Substitutions in a nanobody designed against a Microbacteriaceae sigma factor

The target is a sigma factor from Microbacteriaceae: MLEGMVIDGLEIPDDGTTRVDRVGVLLGRIAEGDESAFARLYDLLSPRVFGLIVATVGDRAQSERVLQDVFLEVWRAAARFAPAGERGRPWVLAIAQRRAADAATA

The starting nanobody, numbered sequentially along its chain, is: QVQLVEYGGGSVQAGGYLRLSCVASGSTALIITMGWYRQAPGKERELVASITKFDTTNYADSVKGRFTISRDNAKNTVYLQMNSLKPEDTAVYYCAAENLLSGRPTYWGQGTQVTVSS

Structure prediction before any mutation:
């Protein structure tokens, strides 16, 4: 089940382990206001998030505005990320999917 | 903290050209858009051109076809090539950078004067 999500290795790691949730660790630090962690998260995920948004929205300029809105929501909502029950990448991609869908129907 | 330094302003005759550059330094990790604004005496500062990390450009209608913005990611530098200059382009030109968290230009250069004589 991969609908609305780009999962290309983070849940199936190269070395056969799934224990490290690098995005989740960054989200924990972002929840504490760590701008460096936020910058690292943006560098890590923004190309893939942008691709998901473009696939839904089409227009590049609109897609970049949606991308910004996605990461602003990540910044503001990181404290609600629950690492015991969630993984970071899917959590971010869910925000991206919702905002891209909203933008496509506006 | 981000510092922006403009280069390349000056005086030219109408129909001439100038090339501006802006070098960004400091904590640039979250800078997502850089661009140029201008302010003529007695007028509000207006967007001239901007460019994003994904190379999406935006231009004021008054400069489309005459001005070209470009960037060099390795140098954190943006350029504004200004061709077919008109007296109405006379203004102080400011480099600006937008931080992702603010959603608007947060950092500004000191400005460089561009004067276009008839």
């Amino acid at each position: 089940m991969l609908e609305g999500m780009v999962i290309d290795g983070l849940e199936i790691p190269d070395d056969g382990t799934t224990r490290v949730d690098r995005v989740g660790v960054l989200l924990g630090r972002i929840a504490e206001g760590d701008e460096s962690a936020f910058a690292r998260l943006y560098d890590l995920l923004s190309p893939r998030v942008f691709g998901l948004i473009v696939a839904t929205v089409g227009d590049r300029a609109q897609s970049e505005r949606v991308l910004q809105d996605v990461f602003l929501e990540v910044w503001r909502a990181a404290a609600r990320f629950a690492p015991a029950g969630e993984r970071g990448r899917p959590w971010v991609l869910a925000i991206a999917q919702r905002r891209a869908a909203d933008a496509a129907t506006a | 903290q981000v510092q922006l330094v403009e280069y390349g302003g000056g005086s030219v005759q109408a129909g001439g050209y100038l090339r501006l550059s802006c070098v960004a330094s400091g904590s640039t990790a979250l800078i997502i858009t850089m661009g140029w604004y201008r302010q003529a005496p007695g007028k509000e500062r207006e967007l001239v051109a901007s460019i994003t990390k994904f190379d999406t450009t935006n231009y004021a209608d008054s400069v489309k076809g005459r001005f070209t913005i470009s960037r060099d990611n390795a140098k954190n530098t943006v350029y504004l090539q200004m061709n077919s200059l008109k007296p109405e382009d006379t203004a102080v030109y400011y480099c600006a950078a937008e931080n992702l968290l603010s959603g608007r230009p947060t950092y500004w250069g000191q400005g460089t004067q561009v004067t276009v004589s008839s």

All structures and binding effects described here come from computation, and none has been measured.

The first mutant, I32D/E98I/L101D, is predicted to be very harmful relative to the starting design, the initial reference. In that design, I32 in CDR1 rests against target Y42 and Q68, while in CDR3, E98 only grazes target Q68 and L101 packs against target E35, F38 and W75. The mutant has no reliable pose. Placing carboxylates beside aromatic and acidic residues is probably costly, although the substitutions cannot be judged separately.

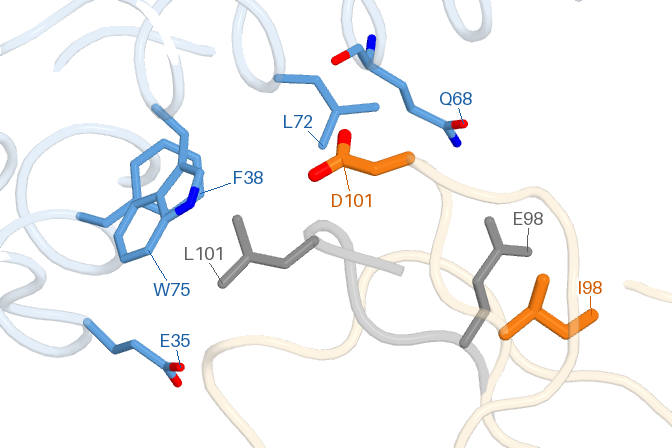
L101D and E98I are laid onto the reference pose near target E35, F38, Q68 and W75, with old side chains gray, new ones orange and target residues blue. Each close-up shows one of several predicted models, with close polar atoms joined by dashes; the discussion ignores those that don't recur across predictions.

With L101V alone, the modelled interface deteriorates sharply, and the nanobody again cannot be placed with confidence. Valine is still hydrophobic, but it is shorter and branches closer to the backbone. The surface around target F38 and W75 therefore seems to need the reach and shape of leucine.

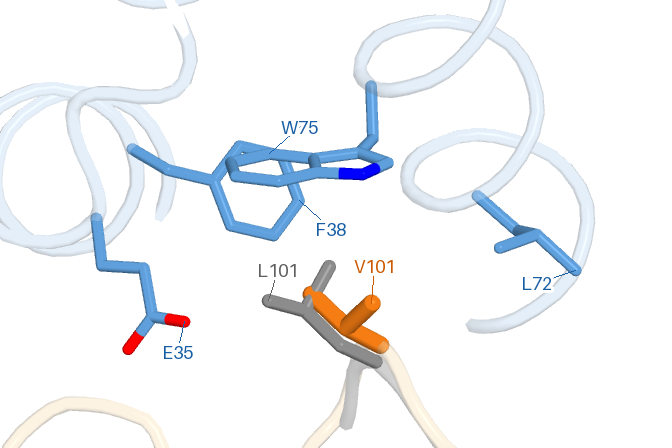
L101V is shown with target E35, F38, L72 and W75.

The CDR1 pair A29S/I31V improves the modelled interface and becomes the reference. Whereas A29 scarcely reaches target A39, S29 packs against it and forms a hydrogen bond to target D43. Position 31 makes no lasting contact with either side chain. A small hydroxyl meeting a carboxylate is the likeliest explanation, though an indirect contribution from V31 remains possible.

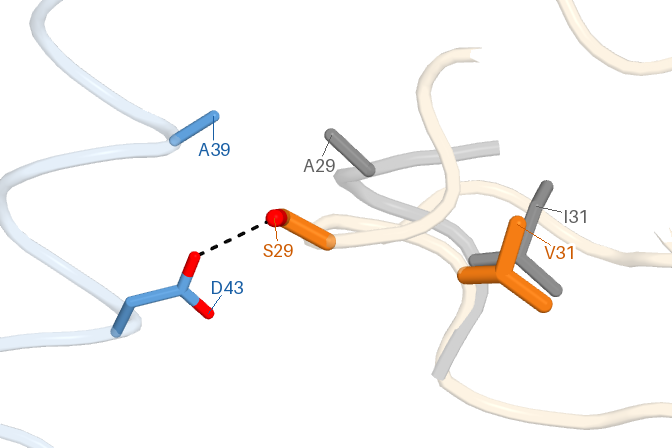
A29S and I31V appear with target A39 and D43.

In CDR2, F54H/T56L is predicted to be harmful. F54 lies against target F50, E64 and L67; the smaller, more polar histidine loses L67, although a backbone hydrogen bond forms to target R60. L56 exchanges the threonine's hydrogen bond to target E64 for packing against target A61, and binder I32 shifts from target Q68 to Y42. The new contacts apparently do not repay those lost.

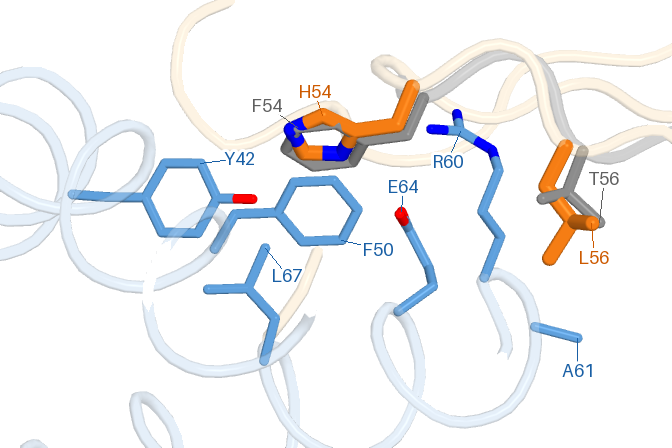
F54H and T56L are drawn among target F50, R60, A61, E64 and L67.

M34V/F54W/N99Y is predicted to be helpful, and all three substitutions pass into the reference. W54 keeps the phenylalanine's contacts, extends to target S46 and has a backbone hydrogen bond to target R60. In CDR3, Y99 hydrogen bonds to target E35, where asparagine had no steady partner. CDR1 position 34 stays out of contact. Both broader aromatic packing and the longer reach of tyrosine may contribute.

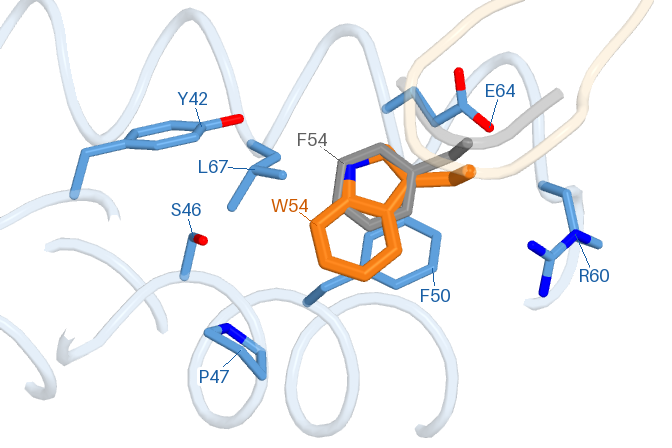
F54W is shown against target S46, P47, F50, R60, E64 and L67.

Under L30N/I32W/L100R, the modelled interface deteriorates severely. In the reference, L30 of CDR1 covers target F38, A39 and Y42, L100 of CDR3 meets target F38, Y42, Q68 and L72, and I32 touches target Q68. No dependable pose emerges for the mutant. Polar and charged replacements plausibly suit this largely nonpolar patch poorly, and tryptophan may crowd it.

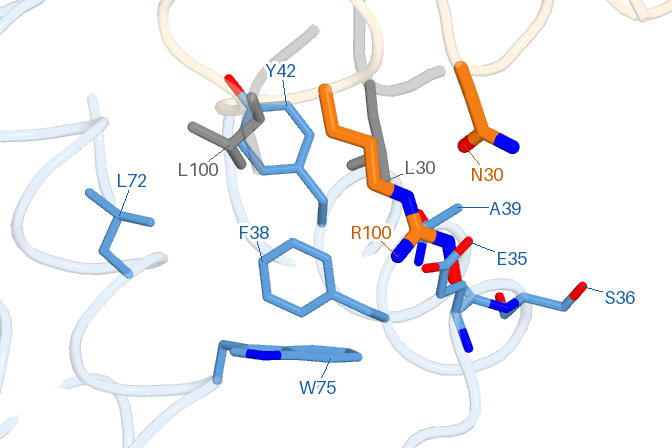
L100R and L30N are seen beside target F38, A39, Y42 and L72.

A large deterioration is also predicted for K53N/W54E/L101W, whose placement on the target is uncertain. The substitutions remove CDR2 residue K53, which leans on target Y42, and replace the broad W54 ring with a carboxylate that could repel target E64. They also put a much bulkier group where L101 fits against target F38 and W75. Any of these could be responsible.

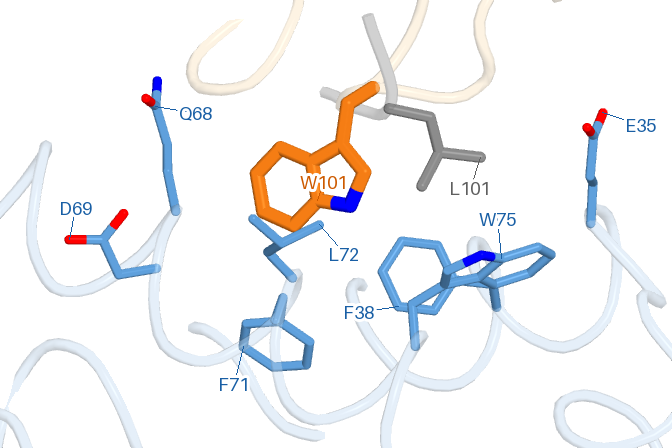
L101W is drawn with nearby target residues, including E35, F38, L72 and W75.

The single CDR3 substitution E98T improves the modelled interface and is carried forward in the reference. Neither side chain touches the target consistently, so the contacts do not explain the gain. Removing a negative charge near an acidic target, or altering the loop's preferred shape, are possibilities only.

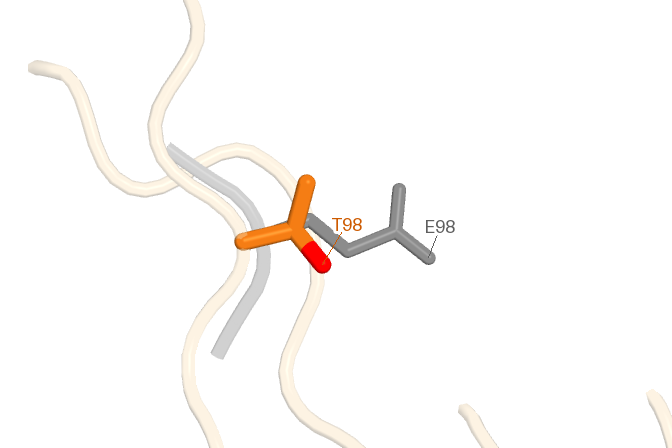
E98T is shown with no target residue close enough to be drawn.

L100I/L101I is predicted to be strongly harmful. I100 retains target F38, Y42 and Q68 but loses L72, and I101 retains target F38 and W75 but loses E35. Farther away, binder S29 and W54 stop packing against target A39 and S46, respectively. Since leucine and isoleucine are isomers, the result suggests that the position of the branch affects how the whole nanobody sits.

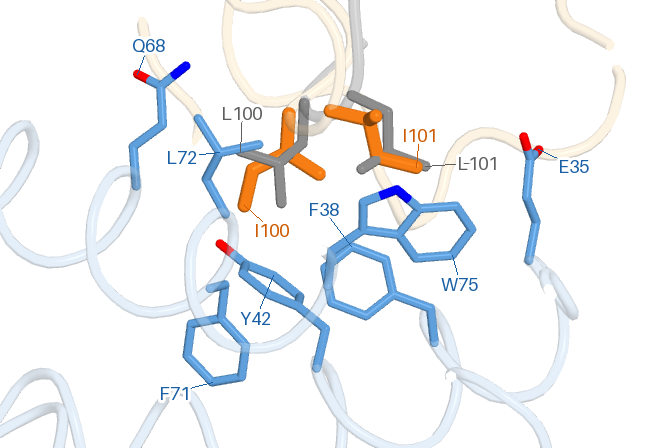
L100I and L101I appear among target E35, F38, Y42, Q68, L72 and W75.

With K53S/Y99S, the modelled interface deteriorates. S53 only brushes target Y42, against which the long lysine chain had packed, and S99 lacks the tyrosine's hydrogen bond to target E35. Serine offers a hydroxyl too, but presumably holds it too close to the backbone to reach. This mutant does not establish which loss matters more.

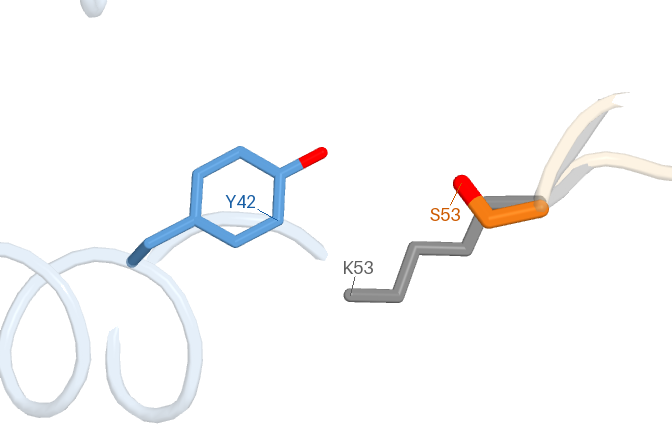
K53S is shown next to target Y42.

The combination S29R/L30A/Y99N is predicted to do severe harm and yields no trustworthy pose. It replaces the side chains that hydrogen bond to target D43 and E35, and trims to a methyl group the leucine covering target F38, A39 and Y42. Arginine might in principle pair with D43, but any such benefit appears insufficient here.

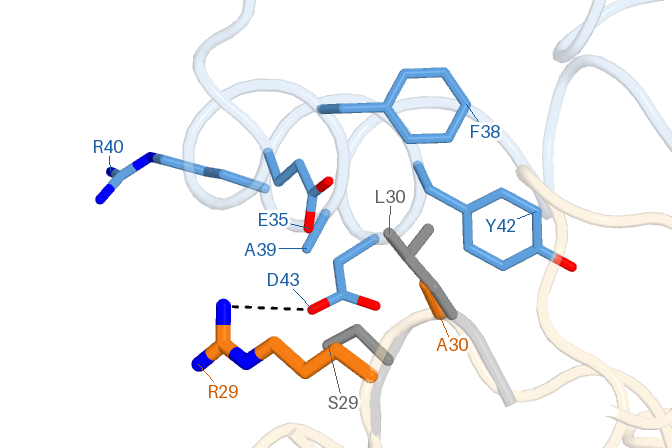
S29R and L30A are drawn near target F38, A39, R40, Y42 and D43.

For Y99K/L100I, the modelled interface deteriorates greatly. I100 gives up target L72 while gaining target F71 and a backbone hydrogen bond to target Q68. K99 fails to keep the bond to target E35, and binder S29 loses its hold on target A39 and D43. New contacts at one position can thus accompany a poorer prediction overall.

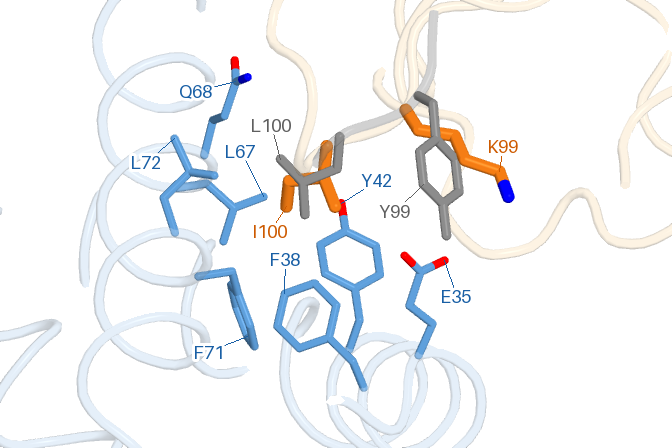
L100I and Y99K are seen with target E35, F38, Y42, Q68, F71 and L72.

Y99K by itself is likewise predicted to be very harmful, so the preceding result need not depend on L100I. Despite their opposite charges, K99 makes no steady contact with target E35. Binder K53 gains a salt bridge to target D43, while S29 loses its packing against target A39. The rigid tyrosine ring probably positions a donor for E35 in a way that flexible lysine does not.

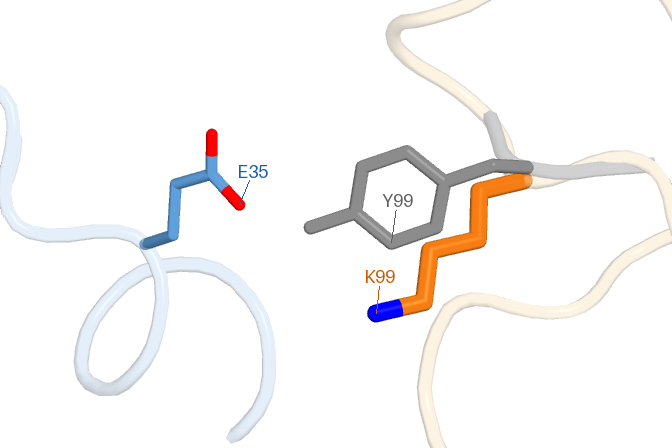
Y99K is shown beside target E35.

T52S/K53S/S102T is predicted to be harmless but brings no clear gain, and the reference stands. In CDR2, S52 preserves the hydrogen bond to target E64 without the threonine's packing, and S53 loses target Y42. CDR3 position 102 has no stable contact before or after. The lysine's packing thus seems dispensable, which points to Y99S as the likelier cause of the deterioration with K53S/Y99S.

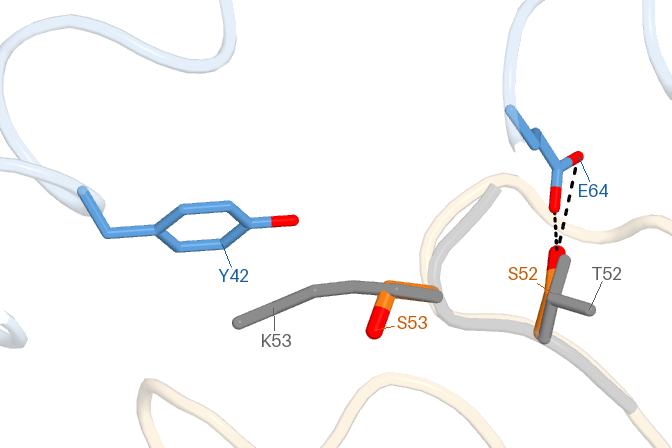
T52S and K53S appear with target Y42 and E64.

After T52L, the modelled interface deteriorates sharply. Leucine still packs against target E64 but cannot hydrogen bond to it through its side chain. This complements the serine result, in which the bond survives and the packing goes. Together they suggest that position 52 needs a small hydroxyl, and that nonpolar bulk beside the carboxylate is costly.

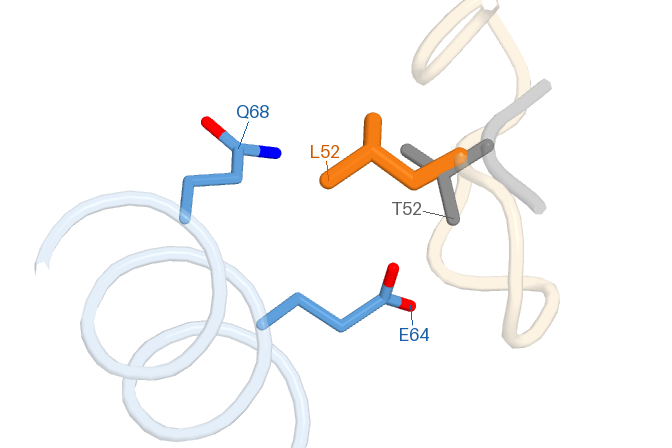
T52L is drawn with target E64 and Q68.

The prediction for Y99L is harmful, though less so than for lysine. Leucine loses the hydrogen bond to target E35 and finds no regular contact in its place. Hydrophobic bulk alone apparently cannot stand in for tyrosine, and the contacts at this position do not explain why lysine fares worse.

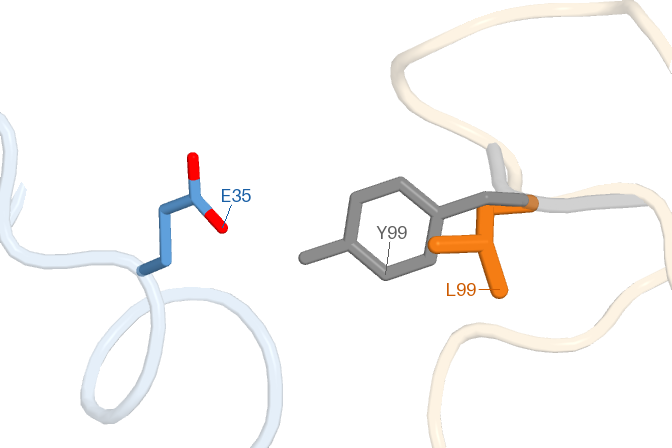
Y99L is shown near target E35.

L30I/T56K/L101V causes a large deterioration of the modelled interface, leaving no well-defined pose. It alters the branching of the residue covering target F38, A39 and Y42, removes a hydroxyl bonded to target E64, and shortens the side chain against target W75. Because L101V alone is very harmful in the starting model, it may suffice here, and the effects of L30I and T56K remain unresolved.

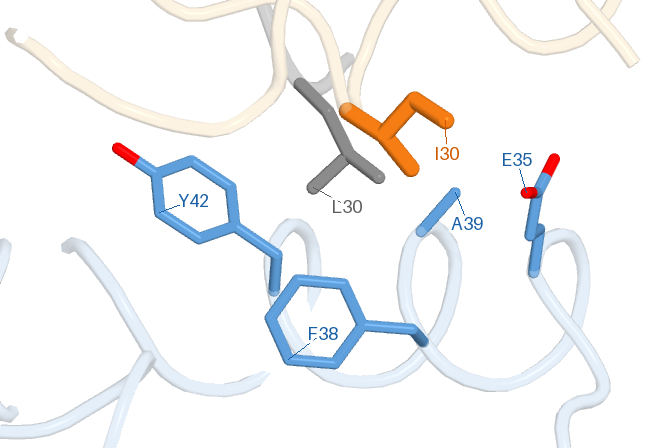
L30I is seen among target E35, F38, A39 and Y42.

The best design overall carries A29S/I31V/M34V/F54W/E98T/N99Y, and its modelled interface is confidently predicted and greatly improved over the start. Its sequence is: QVQLVEYGGGSVQAGGYLRLSCVASGSTSLVITVGWYRQAPGKERELVASITKWDTTNYADSVKGRFTISRDNAKNTVYLQMNSLKPEDTAVYYCAATYLLSGRPTYWGQGTQVTVSS

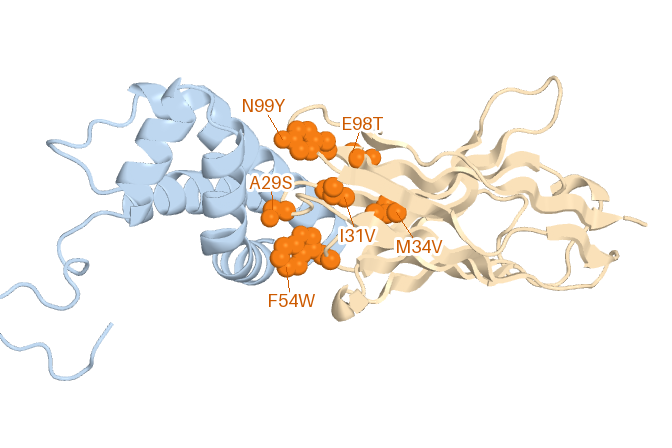
The whole final complex is shown with the target pale blue, the binder pale orange and the side chains that differ from the start as orange spheres.

The predictions favor a binder that covers the nonpolar parts of the target's helices with closely fitting side chains. Binder L30, L100 and L101 converge on target F38 and extend over Y42, L72 and W75, with binder I32 against target Q68. Leucine is the preferred residue at those three converging positions, although only position 101 is tested alone. A large aromatic residue appears to suit position 54, where the final tryptophan spans target S46, P47, F50, E64 and L67.

Around this packing, the predictions favor hydroxyl groups directed at the target's carboxylates: binder S29 to D43, T52 and T56 to E64, and Y99 to E35. Threonine is preferred to glutamate at position 98 without any direct contact, while positions 53 and 102 seem tolerant. The models argue against placing charged or polar residues at the hydrophobic positions, exchanging the CDR3 leucines for β-branched residues, and replacing the hydroxyl-bearing side chains with nonpolar ones. Nor do they support assuming that a lysine will pair with an acidic target residue simply because one lies nearby.